# Minibinder design against Sesamum UDP-glycosyltransferase 86A1

Target sequence: MAYPKPHAIVIPYPYQGHVAPMINLSIRLASRGFTITFVQTDLNHHLISKAQNLPAADVDVFDDARKSGLDIRYTTISDGFPLEYDRYLNFGEYWETMFRDFPDRVDEIVVRTMKLADESLEMPPFFCWLLMLPLRGQQP

Starting binder: PPFTFEEEKEYLNEFHDVVIEVLEEVNVKSFAAEYKKGKLSKDDPVRYYAKIMGRIGKRLDFSEEFIEERIKEYRNIMKKVFKQ

The two are predicted to dock like this:
């Protein structure tokens, strides 16, 4: 009943169609006793804000889940570009930069999260890269 | 496009189910309890992650090279966290 929770860090691959399925997986894992740290790009957070017609500061993707008692923590990271950068017009530059730099940003947030968990005597997170695995057809 | 909407939906459901099944098979909650009690070495989280990723990779037909790189990345992160 009162036992240590495993901690998973969920980082949706920032490619089209990955965010909503990973939100669903995060809720399923949290319902099974996980602590979840969900990491969203600031662009995707902004797009959700626009879709809900709310200021970014008022968006809480996991509001209902947390009200039901699930331990889901939410943070954002930059993809390396301002929100207004035209990622479609500059598609090649965008993806080149993403492959080069985004893994380092992910590494930094994962290390920071694991250090905080260690200081709290919580289990280190298991799944920092699991939920960034490519979909079928994208694997090497 | 390589997938229809229905094919992608099925894959994501399969992915979710595989992850949950593997976590139950390896008894992640028992491992977490033992780690917090200090009964496991600092290398045990990496060994456990490797078991999890290996099983997921086998069921989803991920290449061994892809899985090995994920494990290597996790090991390097753990070194940074714990100065191993």
């Amino acid at each position: 009943m009162a036992y240590p929770k495993p901690h998973a860090i969920v980082i949706p691959y920032p490619y089209q169609g990955h965010v909503a399925p990973m939100i669903n997986l995060s809720i399923r894992l949290a319902s099974r006793g996980f602590t979840i740290t969900f990491v969203q790009t600031d662009l995707n957070h902004h797009l959700i804000s626009k879709a809900q017609n709310l200021p970014a500061a008022d968006v809480d993707v996991f509001d209902d889940a947390r009200k039901s008692g699930l331990d889901i923590r939410y943070t954002t990271i930059s993809d390396g570009f301002p929100l207004e950068y035209d990622r479609y017009l500059n598609f090649g530059e965008y993806w080149e930069t993403m492959f080069r730099d985004f893994p380092d940003r992910v590494d930094e947030i994962v290390v920071r999260t694991m250090k905080l968990a260690d200081e709290s005597l919580e289990m280190p997170p298991f799944f920092c890269w699991l939920l960034m695995l490519p979909l079928r057809g994208q694997q090497p | 496009p390589p997938f229809t909407f229905e094919e992608e939906k099925e894959y994501l459901n399969e992915f979710h189910d595989v992850v949950i099944e593997v976590l139950e098979e390896v008894n992640v909650k028992s491992f977490a309890a033992e780690y917090k009690k200090g009964k496991l070495s600092k290398d045990d989280p990496v060994r456990y992650y490797a078991k999890i990723m290996g099983r997921i990779g086998k069921r989803l037909d991920f290449s061994e090279e892809f899985i090995e790189e994920r494990i290597k990345e996790y090991r390097n992160i753990m070194k940074k966290v714990f100065k191993q």

All structures and effects described here are model predictions and have not been verified by experiment.

## Helix 1 and the faces of helices 3 and 4

E8W+I20E is expected to weaken binding. Both mutations lie in binder helix 1. W8 reaches target H18 and L135, where E8 only grazed L135. I20 rested against target R28 and R32, whereas E20 forms a salt bridge with R28 and leaves R32. The new charge pair may not repay the lost nonpolar contact, though W8 could also be responsible.

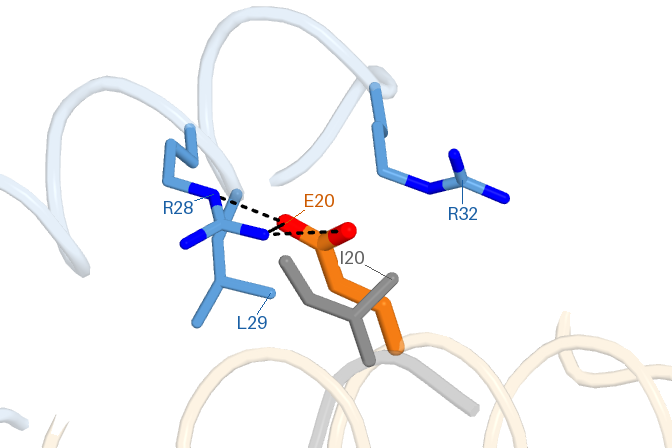
I20E beside target R28, L29 and R32, with the old side chain in gray, the new one in orange and target residues in blue. Only one of the repeated predictions is pictured each time, with dashes for its possible hydrogen bonds; the text counts only contacts that most of the models share.

After I52M+Y74I, the binder is predicted to bind more loosely. In helix 3, I52 lay against target F126 and F127, while M52 only brushes F127. In helix 4, Y74 touched target M114 and F126 and hydrogen-bonded to the P125 backbone, while I74 meets only F127. Thinner coverage of this hydrophobic patch is a plausible cause.

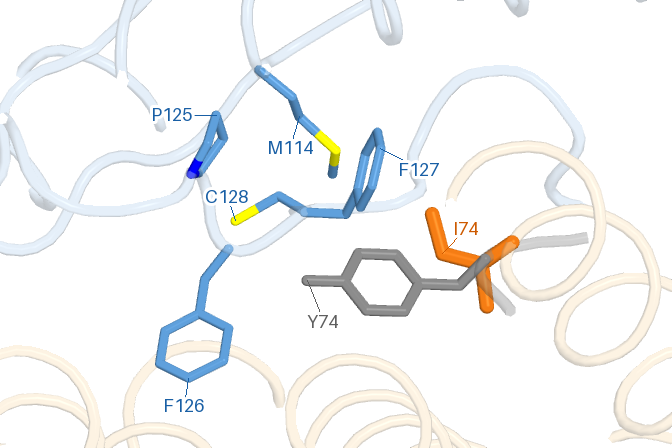
Y74I with target M114, P125, F126 and F127.

As a result of Y48F+E73R, predicted affinity is gained, and this variant becomes the parent. Position 48 in helix 3 stays against target F126 without its hydroxyl. In helix 4, E73 touched target W129, whereas R73 lies along P103 and forms salt bridges with D104 and D107, as binder K80 gives up its bridge to D107. A positive charge facing this acidic patch is the likelier source of the gain, although the mutations are not tested apart.

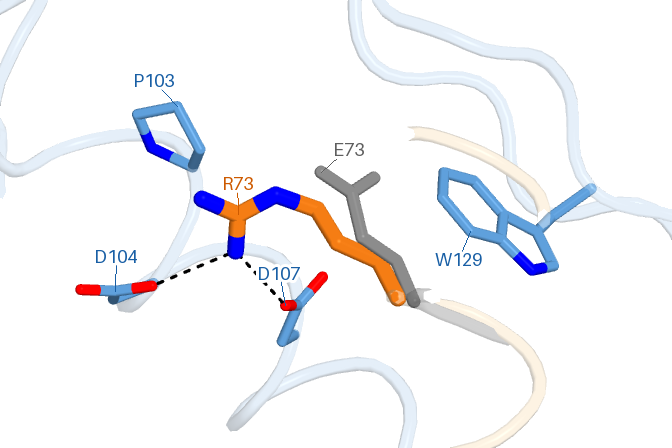
E73R with target P103, D104, D107 and W129.

Y11F+I20D is expected to weaken binding. In helix 1, F11 keeps the tyrosine's contact with target L133 and adds R136. D20 forms salt bridges with target R28 and R32 but gives up the isoleucine's nonpolar contact with them and with L25. Both acidic replacements of I20 occur in poorer variants, suggesting that this position favors a hydrophobic side chain despite the nearby arginines.

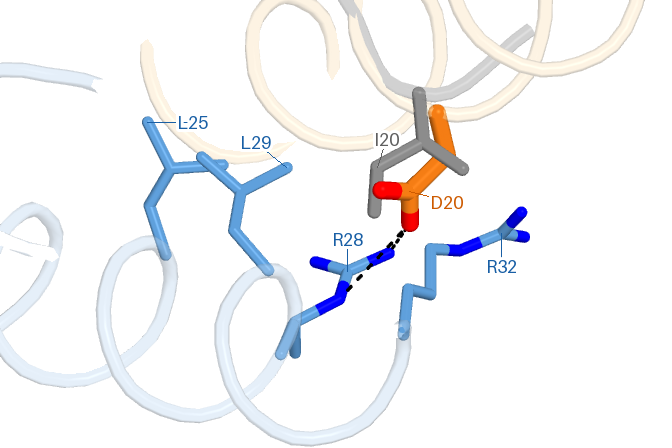
I20D with target L25, R28, L29 and R32.

## Helix 2 and the flanking contacts

After H16L+A32M, the binder is predicted to bind more loosely. H16 in helix 1 hydrogen-bonded to the backbone of target P21 and touched P21, M22 and L25. L16 retains only L25. In helix 2, M32 adds target M123 and F126 to the alanine's contact with P6, but binder V28 loses F126 and binder K29 loses its hydrogen bond to the target R32 backbone. The larger methionine may be crowding its neighbors.

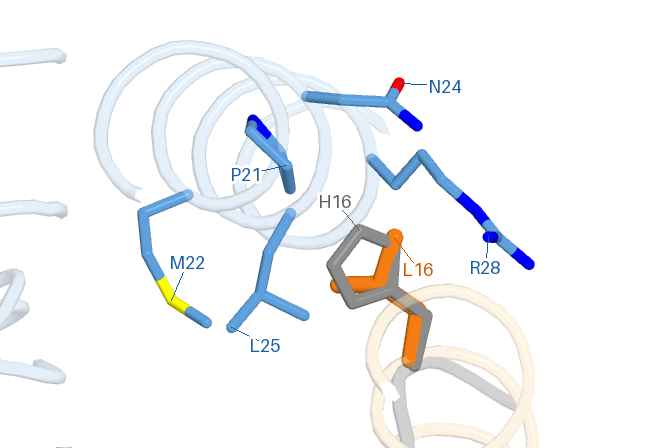
H16L with target P21, M22, L25 and R28.

With L12V+Y74N, predicted affinity is neither gained nor lost, and the parent stays. The shorter V12 in helix 1 keeps target P21 but drops H18. Y74, which touches target F127 in this parent, becomes an asparagine with no lasting contact. The tyrosine therefore seems dispensable here, so its loss alone may not explain the I52M+Y74I result.

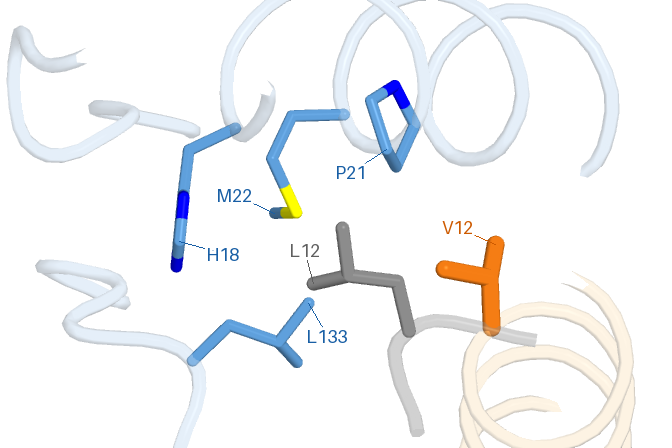
L12V with target H18, P21, M22 and L133.

K29H+K36M is expected to improve binding, and both helix 2 mutations are carried forward. H29 preserves the lysine's contact with target P6 and its hydrogen bond to the R32 backbone. K36 hardly reached target L121, whereas M36 settles among P4, E122 and M123. A flexible, uncharged side chain plausibly suits this partly nonpolar site, though H29 may share the credit.

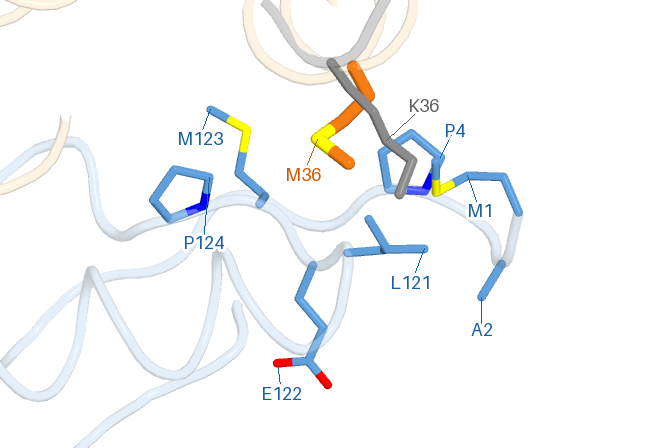
K36M with target P4, L121, E122 and M123.

## Helix 4 and the binder's N-terminal end

After R73K+F82M, the binder is expected to bind more loosely. K73 keeps the salt bridge to target D107 but loses D104 and P103. Near the end of helix 4, F82 lay against target D118 and P124, while M82 finds no stable partner. Arginine's broad charged group probably spans the aspartates better than lysine can, but losing the aromatic ring may matter as much.

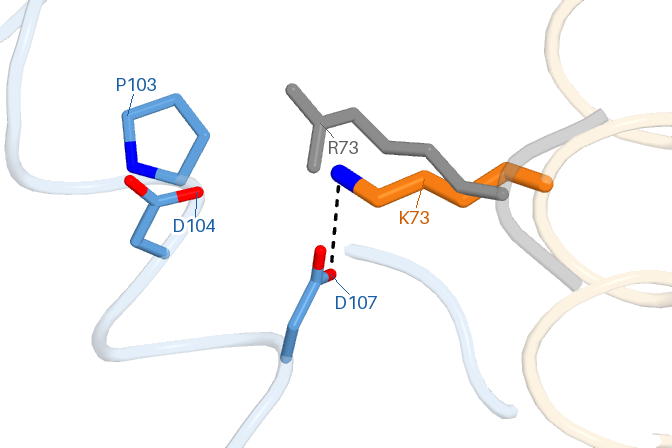
R73K with target P103, D104 and D107.

With E8L+L12E, predicted affinity is about unchanged, and neither mutation is kept. L8 loses the glutamate's hydrogen bond to target H18 and makes no lasting contact. E12 stays against target P21, as the leucine did, and adds a hydrogen bond to N24. One polar contact may offset the other in this stretch of helix 1.

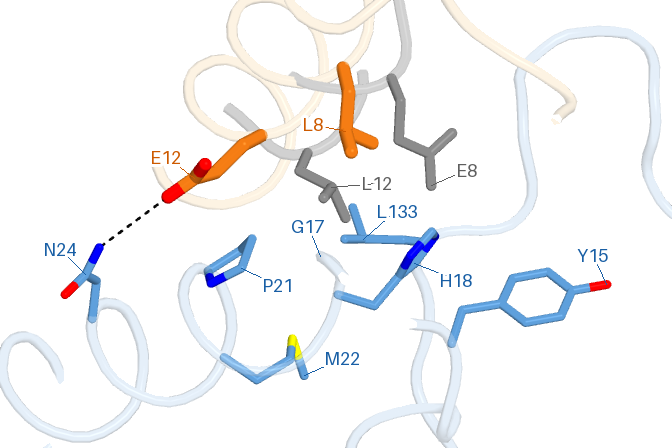
L12E and E8L with target H18, P21 and N24.

F3L+I52V is expected to leave binding as is, so the parent stands. In the N-terminal loop, F3 touched target L135 and R136, and L3 holds neither. V52 touches target F127 in place of the isoleucine's F126 and W129. The F3 contacts appear expendable, and a smaller branched residue seems adequate at 52.

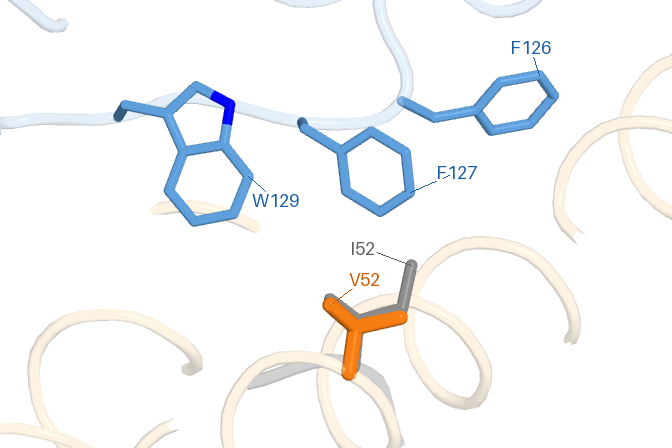
I52V with target F126, F127 and W129.

## Helices 1 and 3

After L23E+F48P, the binder is predicted to bind far more loosely, and the model cannot place it on the target with confidence. L23 in helix 1 sat against target F34 and F127, and binder F48 against target F126. A charge among aromatic rings is costly, and proline can disrupt helix 3. Either could explain the result, but there are no reliable new contacts to inspect.

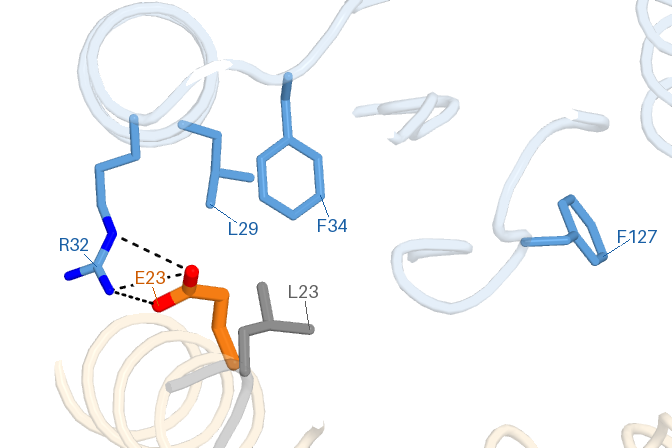
L23E with target L29, R32, F34 and F127.

As a result of F5A+H16P, predicted affinity is gained, giving a new parent. Neither phenylalanine nor alanine at helix 1 position 5 makes steady contact. P16 keeps target L25 but loses P21, M22 and the histidine's backbone hydrogen bond. Binder E8 gains target Y15, and binder I20 gains target L25. The contacts do not clearly explain the improvement. L16 shed the same contacts, so their loss is unlikely to be the whole reason H16L+A32M fares worse.

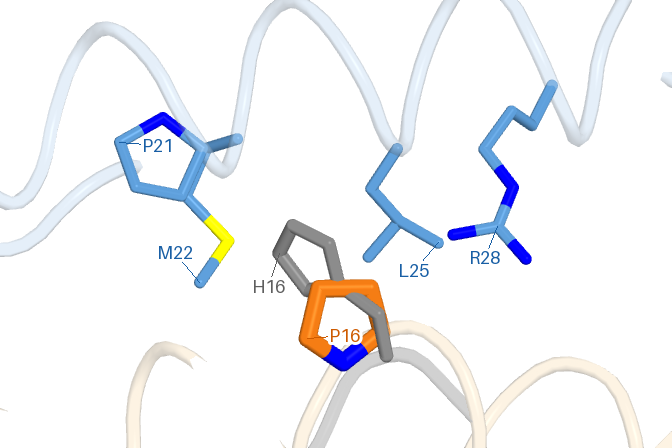
H16P with target P21, M22, L25 and R28.

## Around the target's F126 and L25

F3L+V28A is expected to weaken binding greatly, and the binder adopts a different pose. V28 in helix 2 sat against target F34 and F126, while A28 has no stable contact. Position 3 moves from target P134 and R136 to F126 and F127. Since F3L was tolerated alongside I52V, suspicion falls on the smaller side chain at 28.

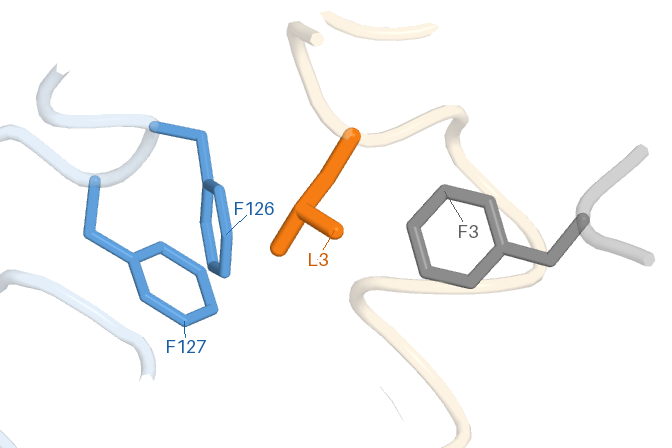
F3L with target F126 and F127, with the old binder overlaid on the new pose.

After K37L+I52L, the binder is predicted to bind as before, and the parent is retained. K37 in helix 2 only grazed target M1, and L37 makes no lasting contact. L52 touches target F127 just as I52 does, consistent with this site accepting several branched hydrophobic residues.

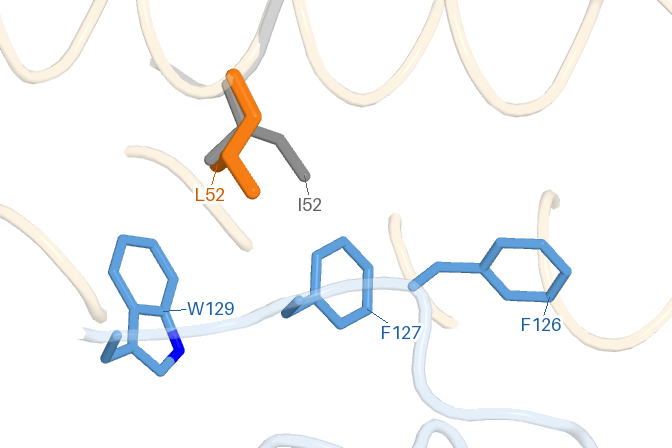
I52L with target F126, F127 and W129.

With P16V+K80I, predicted affinity is neither gained nor lost, so neither mutation is adopted. V16 adds target P21 and R28 to the proline's contact with L25, while binder F15 loses L25. In helix 4, I80 touches target V111 as the lysine did. Proline thus seems not to be required at 16, and the broader reach of valine brings no evident benefit.

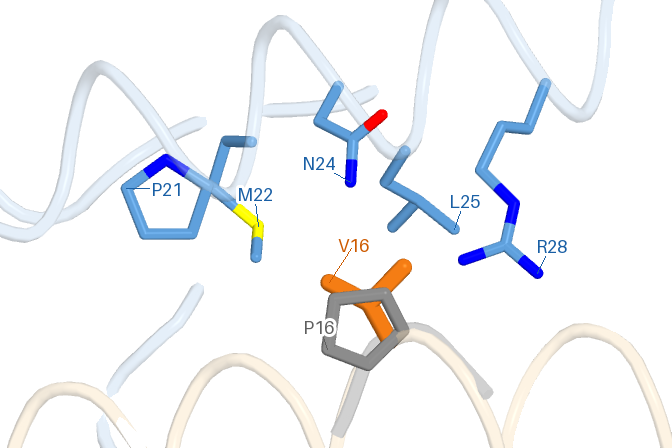
P16V with target P21, L25 and R28.

V28A+M36K is expected to weaken binding greatly, again with a changed pose. A28 loses target F34 and F126, and K36 loses the methionine's contacts with P4, E122 and M123. Earlier parents held their pose with K36, and both variants carrying V28A shift. This points to V28 as an anchor, although it is never mutated alone.

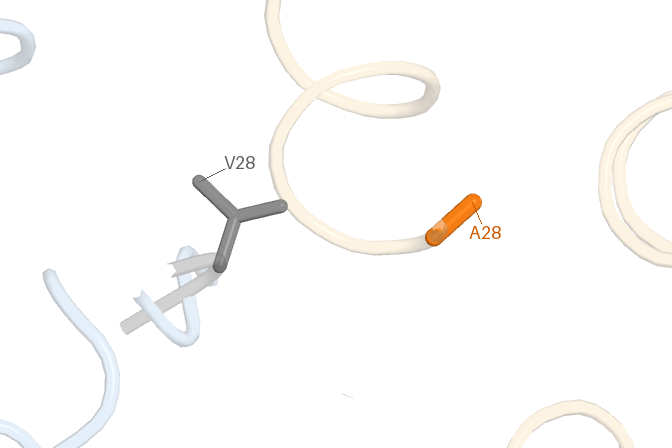
V28A with the old binder overlaid on the new pose and no target residue near enough to draw.

After F15Y+F48V, the binder is expected to bind as before, and the parent is unchanged. In helix 1, Y15 keeps the phenylalanine's contact with target M22 and trades L25 for L131. V48 leaves target F126 and only skims F127. An aromatic ring at 48 appears unnecessary, so L23E+F48P more probably suffers from the buried charge or the proline than from losing that ring.

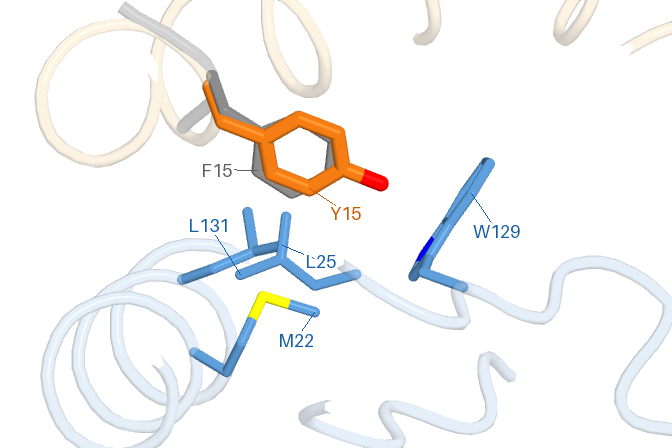
F15Y with target M22, L25, W129 and L131.

## The whole interface

The best design carries F5A+H16P+K29H+K36M+Y48F+E73R. It is predicted to bind far better than the starting binder, and its interface is modelled with confidence.

Final binder: PPFTAEEEKEYLNEFPDVVIEVLEEVNVHSFAAEYMKGKLSKDDPVRFYAKIMGRIGKRLDFSEEFIEERIKRYRNIMKKVFKQ

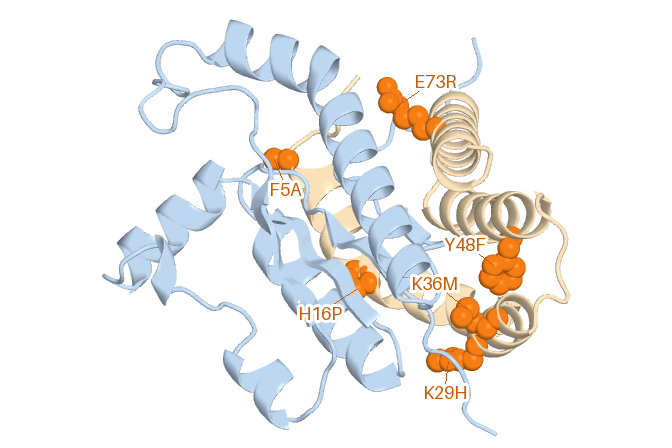
The final complex, with the target in pale blue, the binder in pale orange and side chains that differ from the start as orange spheres.

The predictions favor a hydrophobic center against target F34, F126 and F127. Binder V28 has the strongest support as an anchor, and L23 probably contributes as well. Positions 48 and 52 are more forgiving, with valine tolerated at either and leucine at 52.

Around this center, the predictions favor nonpolar I20 against target L25, R28 and R32, leaving binder D17 and E24 to pair with the arginines. They also favor M36 near target P4 and M123, R73 facing target D104 and D107, and an aromatic F82 beside target P124. Position 16 works as proline or valine, and positions 3, 8, 12, 37, 74 and 80 each accept some change.

The changes associated with weaker predicted binding are alanine at 28, acidic residues at 20 or 23, proline at 48, and possibly methionine at 32 or 52 and lysine at 73. Every variant pairs two mutations, so these preferences for individual positions remain inferences.